Q: What is the target?

A: It is a cytochrome c from Betaproteobacteria. The sequence used here may be just one domain of the protein.

Q: The target sequence is: MRVFNSFTLSLTLLASSTMALADGGGQRLALLPKMATECSACHIAFRPNFLPTSAWKQVMGSLDKHYGTDASLSPADQQEITEWIVANSQELGEAPPDNRITKAFWFTRKHGTNHVKADVWRRSSVKSPTNCQACHVDAANGDFNEHNIRIPR

The starting design, a 70-residue minibinder, is: QLRRDRPRTPAEEKRLAELQEEQAKLQAELAPVQAKIETAGEGDKEALRKERSSINAELLQVQKQINALQ

A model of the two together, with the target as the first chain:
């Protein structure tokens, strides 16, 4: 007996690297301060995991035509925010039509009529599927957990 | 996410109303600055962007206080 024991306890510390869990409701990453200041006046600042990197590069590269508004920044601020978003977004995935979060596959799957009745979107307290805070009460702090919603009358 | 359906106290309701009024005032100050950006030539936008950033920073602080009461 003595042999070889080899041990394998290795356990494999491969425990696992960080997995990419972009599910829209789980990223409580603190926003870059410049992004919080410059990208939250008209809507909440959307989290990097909401769009693939390719879509974010297109949005950040065309801020002067940002869905009907000139939201352009100085080159230094644009570069700083873009680099931070890219570092925290998912490289994989196809950009949704017009780079709109509400057209992303994960969005339409999570907000279909078996989760949100169609009349909810027409309520004056909601008005638009981009108004995340109407139902996700702590959206500004990155909480999109589906168990922490409140659908307003 | 820890916000609950608890009623705010009367003092909290008054503070929330004051914060919402301040938010509306800042949004009203922002609108003309943004309108100028929409029509400015690129060389003129730098000063306007700094003014917009200053108002955005005040709006962010007001929004944080509003969120803490909701």
């Amino acid at each position: 007996m003595r042999v070889f024991n080899s041990f394998t306890l290795s356990l494999t510390l491969l425990a696992s690297s960080t997995m990419a869990l972009a599910d829209g409701g789980g990223q409580r990453l603190a926003l870059l301060p410049k992004m919080a200041t410059e990208c939250s006046a008209c809507h909440i600042a959307f989290r990097p995991n909401f769009l693939p990197t390719s879509a974010w590069k297109q949005v950040m590269g065309s801020l002067d035509k940002h869905y009907g508004t000139d939201a352009s920044l100085s080159p230094a601020d644009q570069q700083e925010i873009t680099e931070w978003i890219v570092a925290n977004s998912q490289e994989l995935g196809e950009a949704p039509p017009d780079n709109r979060i509400t057209k992303a596959f994960w969005f339409t799957r999570k907000h279909g009529t078996n989760h949100v009745k169609a009349d909810v979107w027409r309520r004056s307290s909601v008005k638009s599927p981009t108004n995340c805070q109407a139902c996700h009460v702590d959206a500004a702090n990155g909480d999109f957990n589906e168990h922490n919603i409140r659908i307003p009358r | 996410q820890l916000r609950r359906d608890r009623p705010r106290t009367p003092a909290e309701e008054k503070r929330l109303a004051e914060l919402q009024e301040e938010q509306a005032k800042l949004q009203a100050e922002l609108a003309p600055v943004q309108a100028k950006i929409e029509t400015a030539g690129e060389g003129d936008k730098e000063a306007l962007r700094k003014e917009r950033s200053s108002i955005n920073a005040e709006l962010l602080q007001v929004q944080k206080q509003i969120n803490a009461l909701q």

Where is the site?

A: It centers on the target's helical residues A36 to E38 and its loop from T69 to S74, which the binder faces with two helices. All structures and binding outcomes here are computational estimates, and none has been measured. Each round tests a mutation in the binder against the working design, the best one so far.

Q: What does S53D do?

A: It is predicted to destabilize the complex severely. S53, on the binder's second helix, hydrogen-bonds to the target's E38, and with aspartate no reliable binding pose emerges. A likely reason is that a hydrogen-bond donor gives way to a negative charge facing another negative charge.

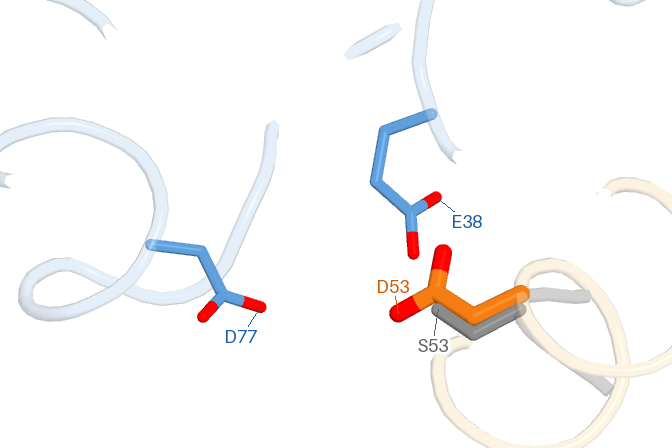
S53D overlaid on the earlier pose, with the old side chain gray, the new one orange, and target E38 and D77 blue. Dashes in these pictures mark polar contacts in a single prediction; some don't hold up in repeat predictions, and the text doesn't count them.

Q: What about its neighbor, with R52G?

A: Computed binding goes down sharply. R52 hydrogen-bonds to the backbone of target D70 and S72, while the glycine variant cannot be placed with confidence. Glycine has no side chain to reach that loop and may also loosen the helix.

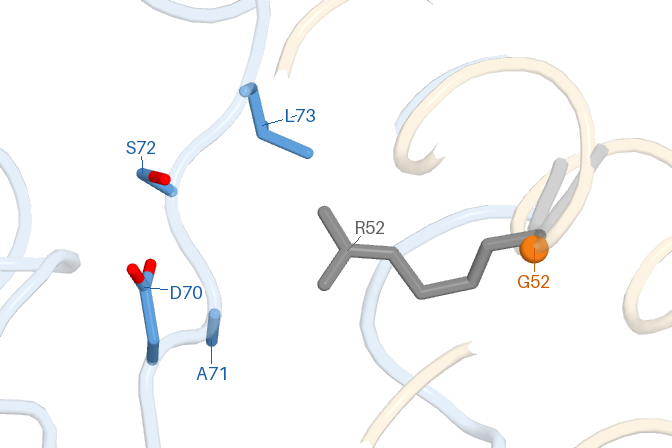
R52G superimposed on the earlier pose, beside target D70, A71, S72 and L73.

Q: How does N56Y fare?

A: It is computed to be highly unfavorable. N56, a turn further along the second helix, rests against target T37 and hydrogen-bonds to target E38. Tyrosine leaves the pose uncertain, perhaps because its ring cannot fit where the short amide does.

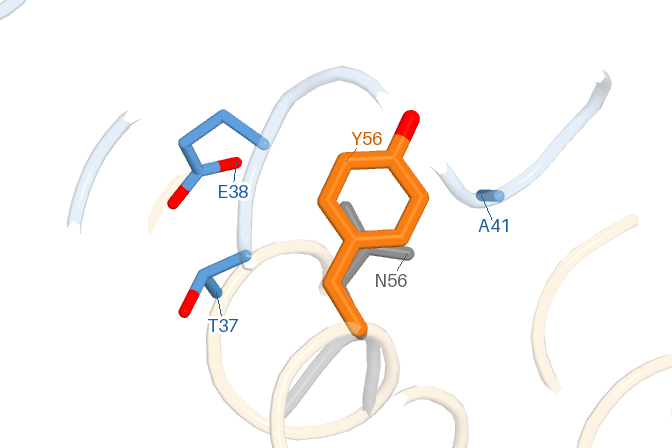
N56Y set on the earlier pose, with target T37, E38 and A41.

Q: And Q27R, on the first helix?

A: This is predicted to stabilize the complex. Q27 has no consistent contact with the target, and arginine only grazes target A41, but elsewhere the binder's N67 gains a hydrogen bond to target Q133. The benefit may therefore be indirect, since so faint a touch explains little. Q27R joins the working design.

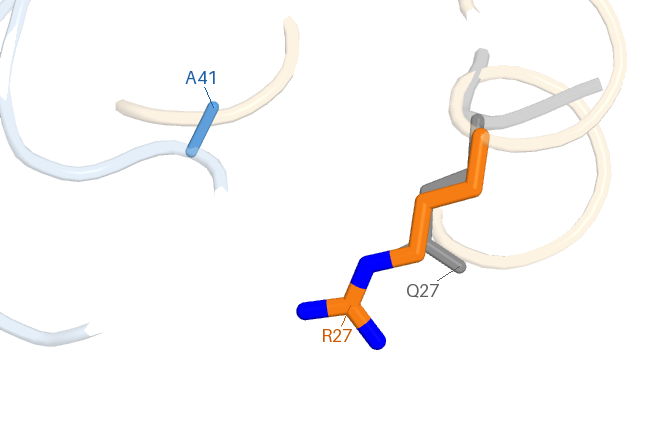
Q27R shown with target A41.

Q: What happens with D5E?

A: Computed binding stays about level. In the binder's opening loop, either acid only brushes target R150, so the extra length seems to add little. The binder's Q34 picks up contact with target T69 without a clear benefit, and D5 stays.

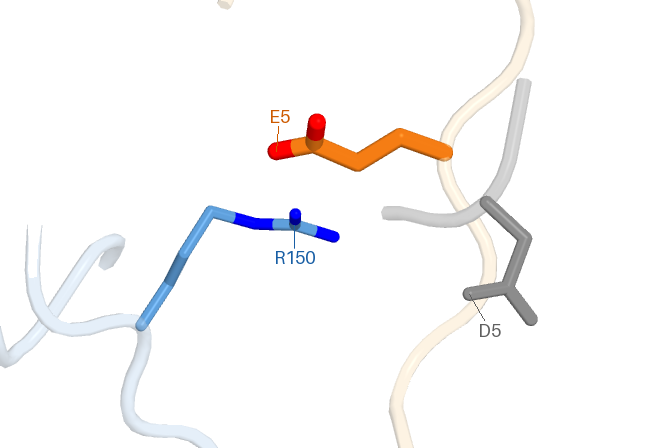
D5E shown with target R150.

Q: How does N56K turn out?

A: It is expected to hurt badly. Asparagine's contacts with target T37 and E38 give way to an unresolved pose. Lysine could in principle pair with the glutamate, but a complementary charge is probably no use on a side chain too long for the space.

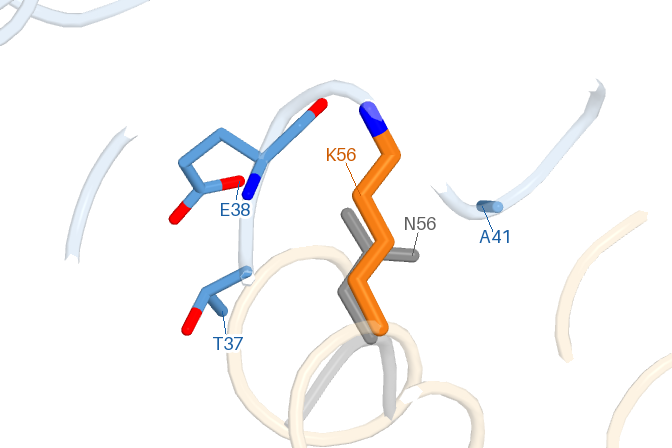
N56K overlaid on the earlier pose, near target T37, E38 and A41.

Q: What is the result of S53G?

A: Computed binding falls steeply. Glycine makes only glancing contact with target T37 and E38. Serine's hydrogen bond to that glutamate disappears, and so does the one from the binder's N56, suggesting that the serine hydroxyl helps hold a shared polar arrangement together.

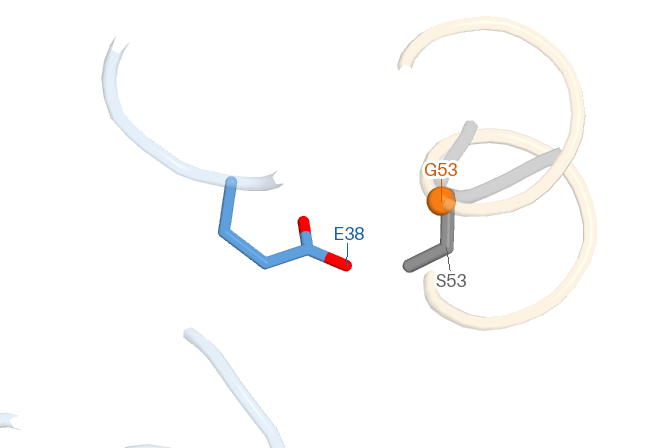
S53G shown with target E38.

Q: And R52D?

A: The mutation is predicted to be strongly destabilizing. In the working design, R52 bonds to the backbone of target D70 and S72 and lies against A71, whereas aspartate yields no dependable pose. Like glycine, it lacks the reach and the donor groups that the loop seems to need, and it brings negative charge toward target D70.

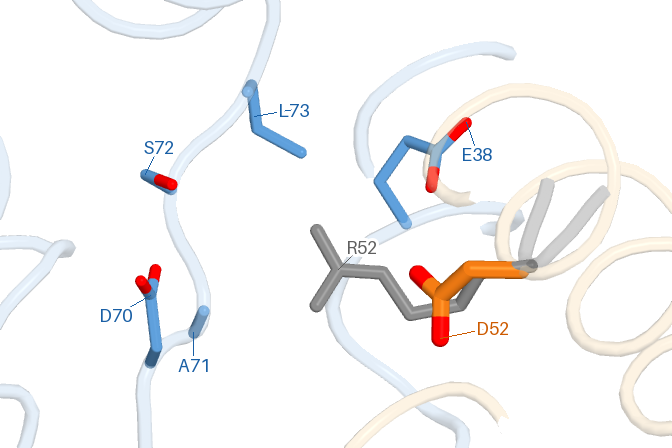
R52D placed on the earlier pose, with target E38 and the stretch from D70 to L73.

Q: What does E38Y do in the binder?

A: It is computed to be roughly neutral. The binder's E38, on the first helix, sits against target T69 and D70 and hydrogen-bonds to the D70 backbone. Tyrosine keeps only a faint contact with D70, so those interactions appear dispensable. The working design is unchanged.

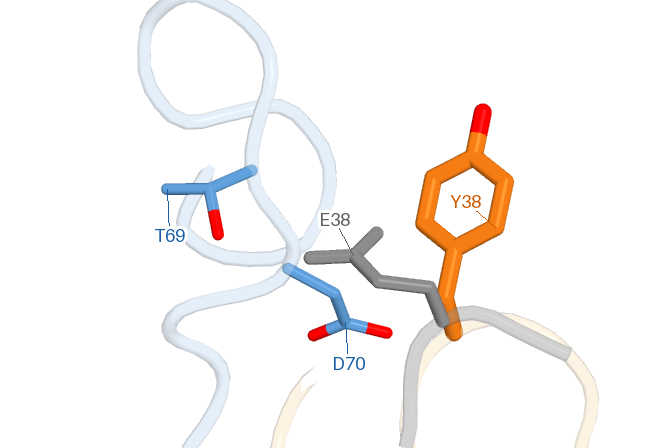
Binder mutation E38Y beside target T69 and D70.

Q: What comes of N56Q?

A: Computed binding drops a long way. Glutamine offers the same amide that asparagine uses at target T37 and E38, just one carbon further out, yet no convincing pose is found. Taken with tyrosine and lysine, this suggests a tight limit on side-chain length.

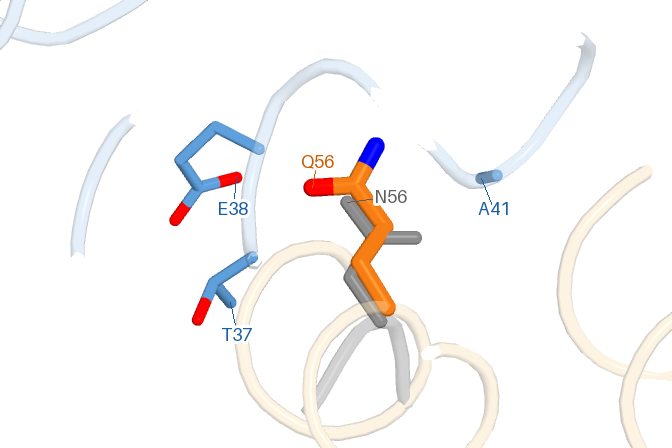
N56Q superimposed on the earlier pose, with target T37, E38 and A41.

Q: How about L60A?

A: It is expected to hurt a great deal. L60, on the second helix, makes a hydrophobic contact with target A36, which alanine scarcely reaches. The binder shifts, and its N67 loses the hydrogen bond to target Q133. Leucine's bulk may help seat this end of the helix.

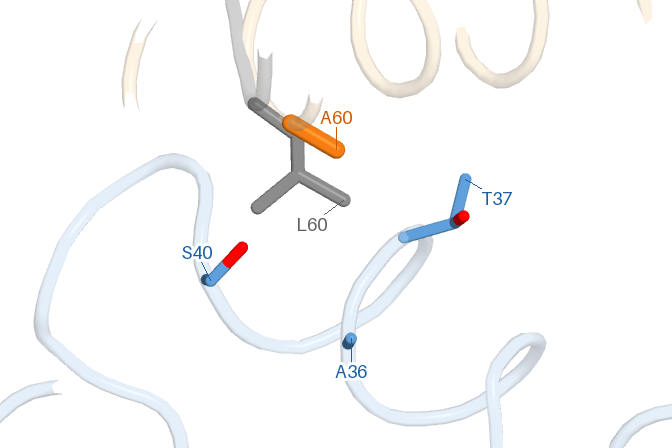
L60A shown with target A36, T37 and S40.

Q: And Q70V, at the end of the binder?

A: It is expected neither to help nor to hurt. Glutamine and valine alike make no lasting contact with the target, which probably explains the indifference. The working design keeps Q70.

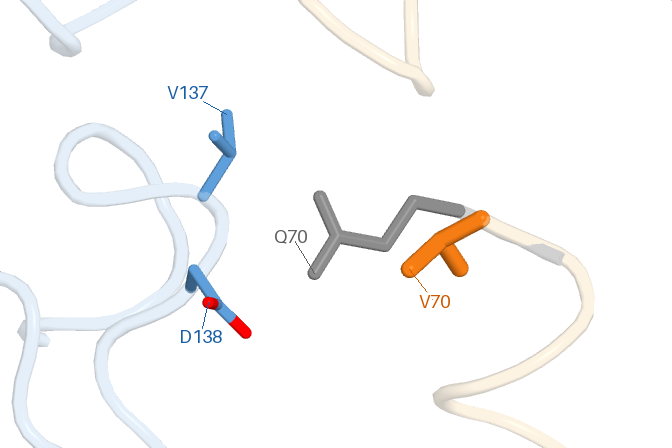
Binder mutation Q70V with target V137 and D138.

Q: What does L60M do?

A: It is computed to be very unfavorable. Methionine keeps the contact with target A36 and extends to T37, but the bond between binder N67 and target Q133 is again lost. Touching more of the target is not enough, and leucine's branched shape may matter as well as its hydrophobicity.

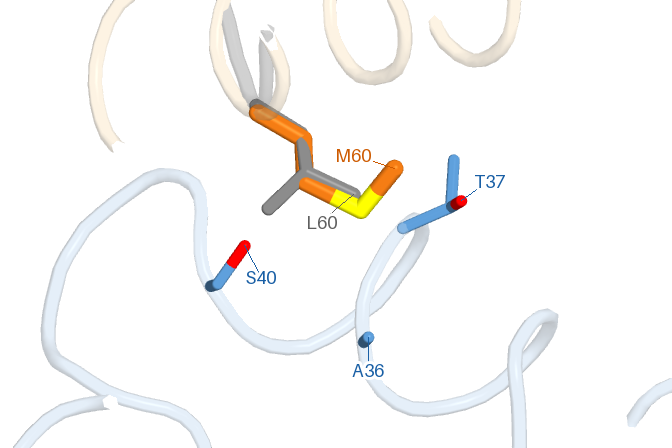
L60M shown with target A36, T37 and S40.

Q: How does R49W fare?

A: Computed binding goes up. R49, on the second helix, hydrogen-bonds to the side chain and backbone of target S72 and lies against S72 and L73. Tryptophan preserves all of this and also covers S74 and P75. Its broad ring plausibly suits the leucine and proline while its NH can still donate a hydrogen bond. R49W is carried forward alongside Q27R.

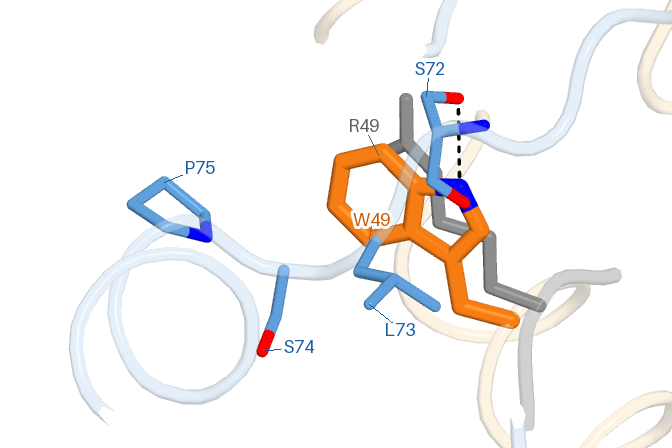
R49W beside target S72, L73, S74 and P75.

Q: What about W49N?

A: This is predicted to destabilize the complex greatly. Tryptophan spans target S72 to P75, while asparagine gives no trustworthy pose. Although it can form hydrogen bonds, it probably lacks the reach and surface that arginine and tryptophan share. W49 stays.

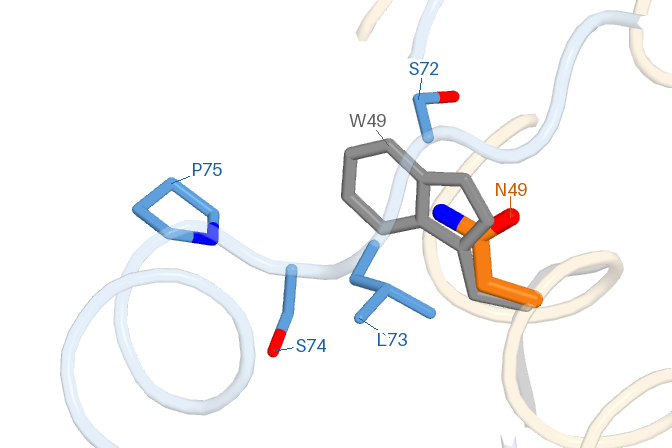
W49N overlaid on the earlier pose, along target S72 to P75.

Q: And E38N in the binder?

A: Computed binding is essentially unchanged. The binder's glutamate bonds to the backbone of target D70 but also puts a negative charge near that aspartate. Asparagine keeps the backbone bond, removes the charge and adds a hydrogen bond to target T69. The contacts do not explain why this brings no gain, and the glutamate is retained.

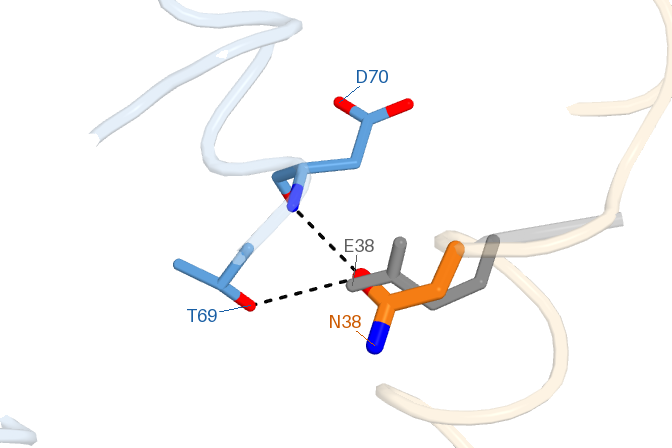
Binder mutation E38N beside target T69 and D70.

Q: What happens with L60H?

A: It is expected to hurt considerably. Histidine lies against target A36 just as leucine does, so the contacts alone do not account for the loss. A flat, polar ring may be a poor match for alanine's methyl group.

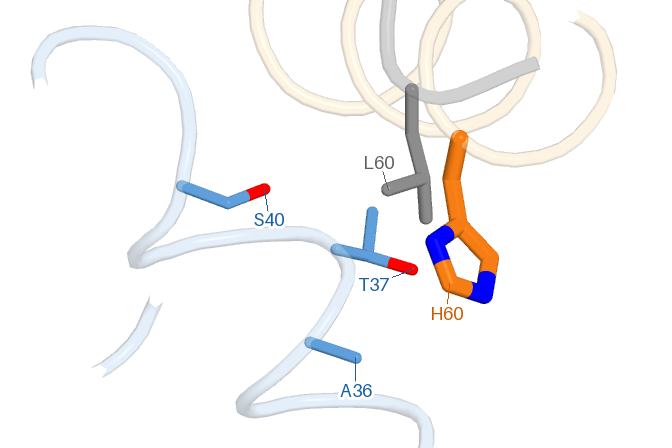
L60H shown with target A36, T37 and S40.

Q: How does S53N turn out?

A: Computed binding goes down heavily. Serine's hydrogen bond to target E38 gives way to a pose that cannot be pinned down. Asparagine is uncharged, so repulsion cannot be the whole story at this position. With aspartate and glycine also faring poorly, the spot seems to need a donor as small as serine.

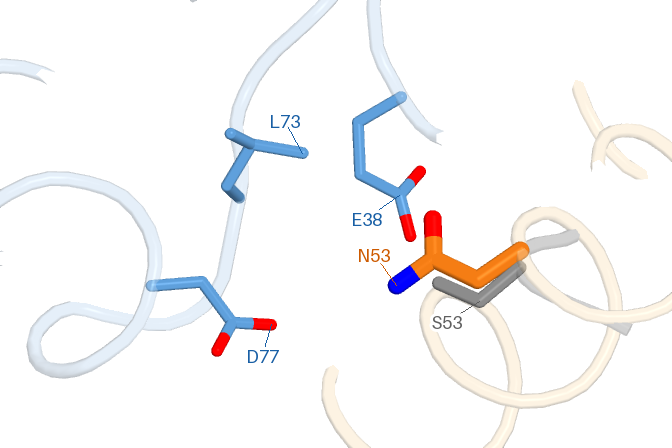
S53N set on the earlier pose, with target E38, L73 and D77.

Q: Which design is best overall?

A: The one carrying Q27R and R49W. It has a confidently modelled interface and is predicted to bind far better than the starting design.

Its sequence is: QLRRDRPRTPAEEKRLAELQEEQAKLRAELAPVQAKIETAGEGDKEALWKERSSINAELLQVQKQINALQ

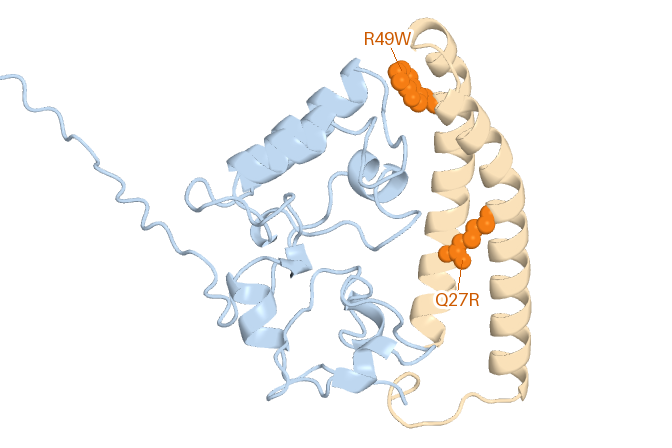
The whole final complex, with the target pale blue, the binder pale orange and the mutated side chains as orange spheres.

Q: What does this target want from a binder?

A: The predictions favor an interface carried by the binder's second helix. Position 49 does best with tryptophan, a large side chain that hydrogen-bonds to target S72 and spreads as far as P75. Position 52 favors arginine, a long donor that reaches the backbone of the same loop. S53 and N56 supply compact polar groups for target E38, and L60 supplies a branched hydrophobic contact for target A36.

Around that core, the binder's K45 forms a salt bridge with target D70, which binder Q34 and I37 also contact, though none of these is tested by mutation. Arginine is favored at binder position 27, but the reason is uncertain, as neither it nor N67 is among the final model's steady contacts. Binder positions 5, 38 and 70 tolerate the substitutions tried.

The predictions argue against short side chains at binder positions 49 and 52, acids at 52 and 53, enlarging or removing the side chain at 53, and anything longer than asparagine at 56. At 60, smaller, longer and more polar replacements for leucine all lower computed binding. Across this core, even a conservative swap is expected to be risky.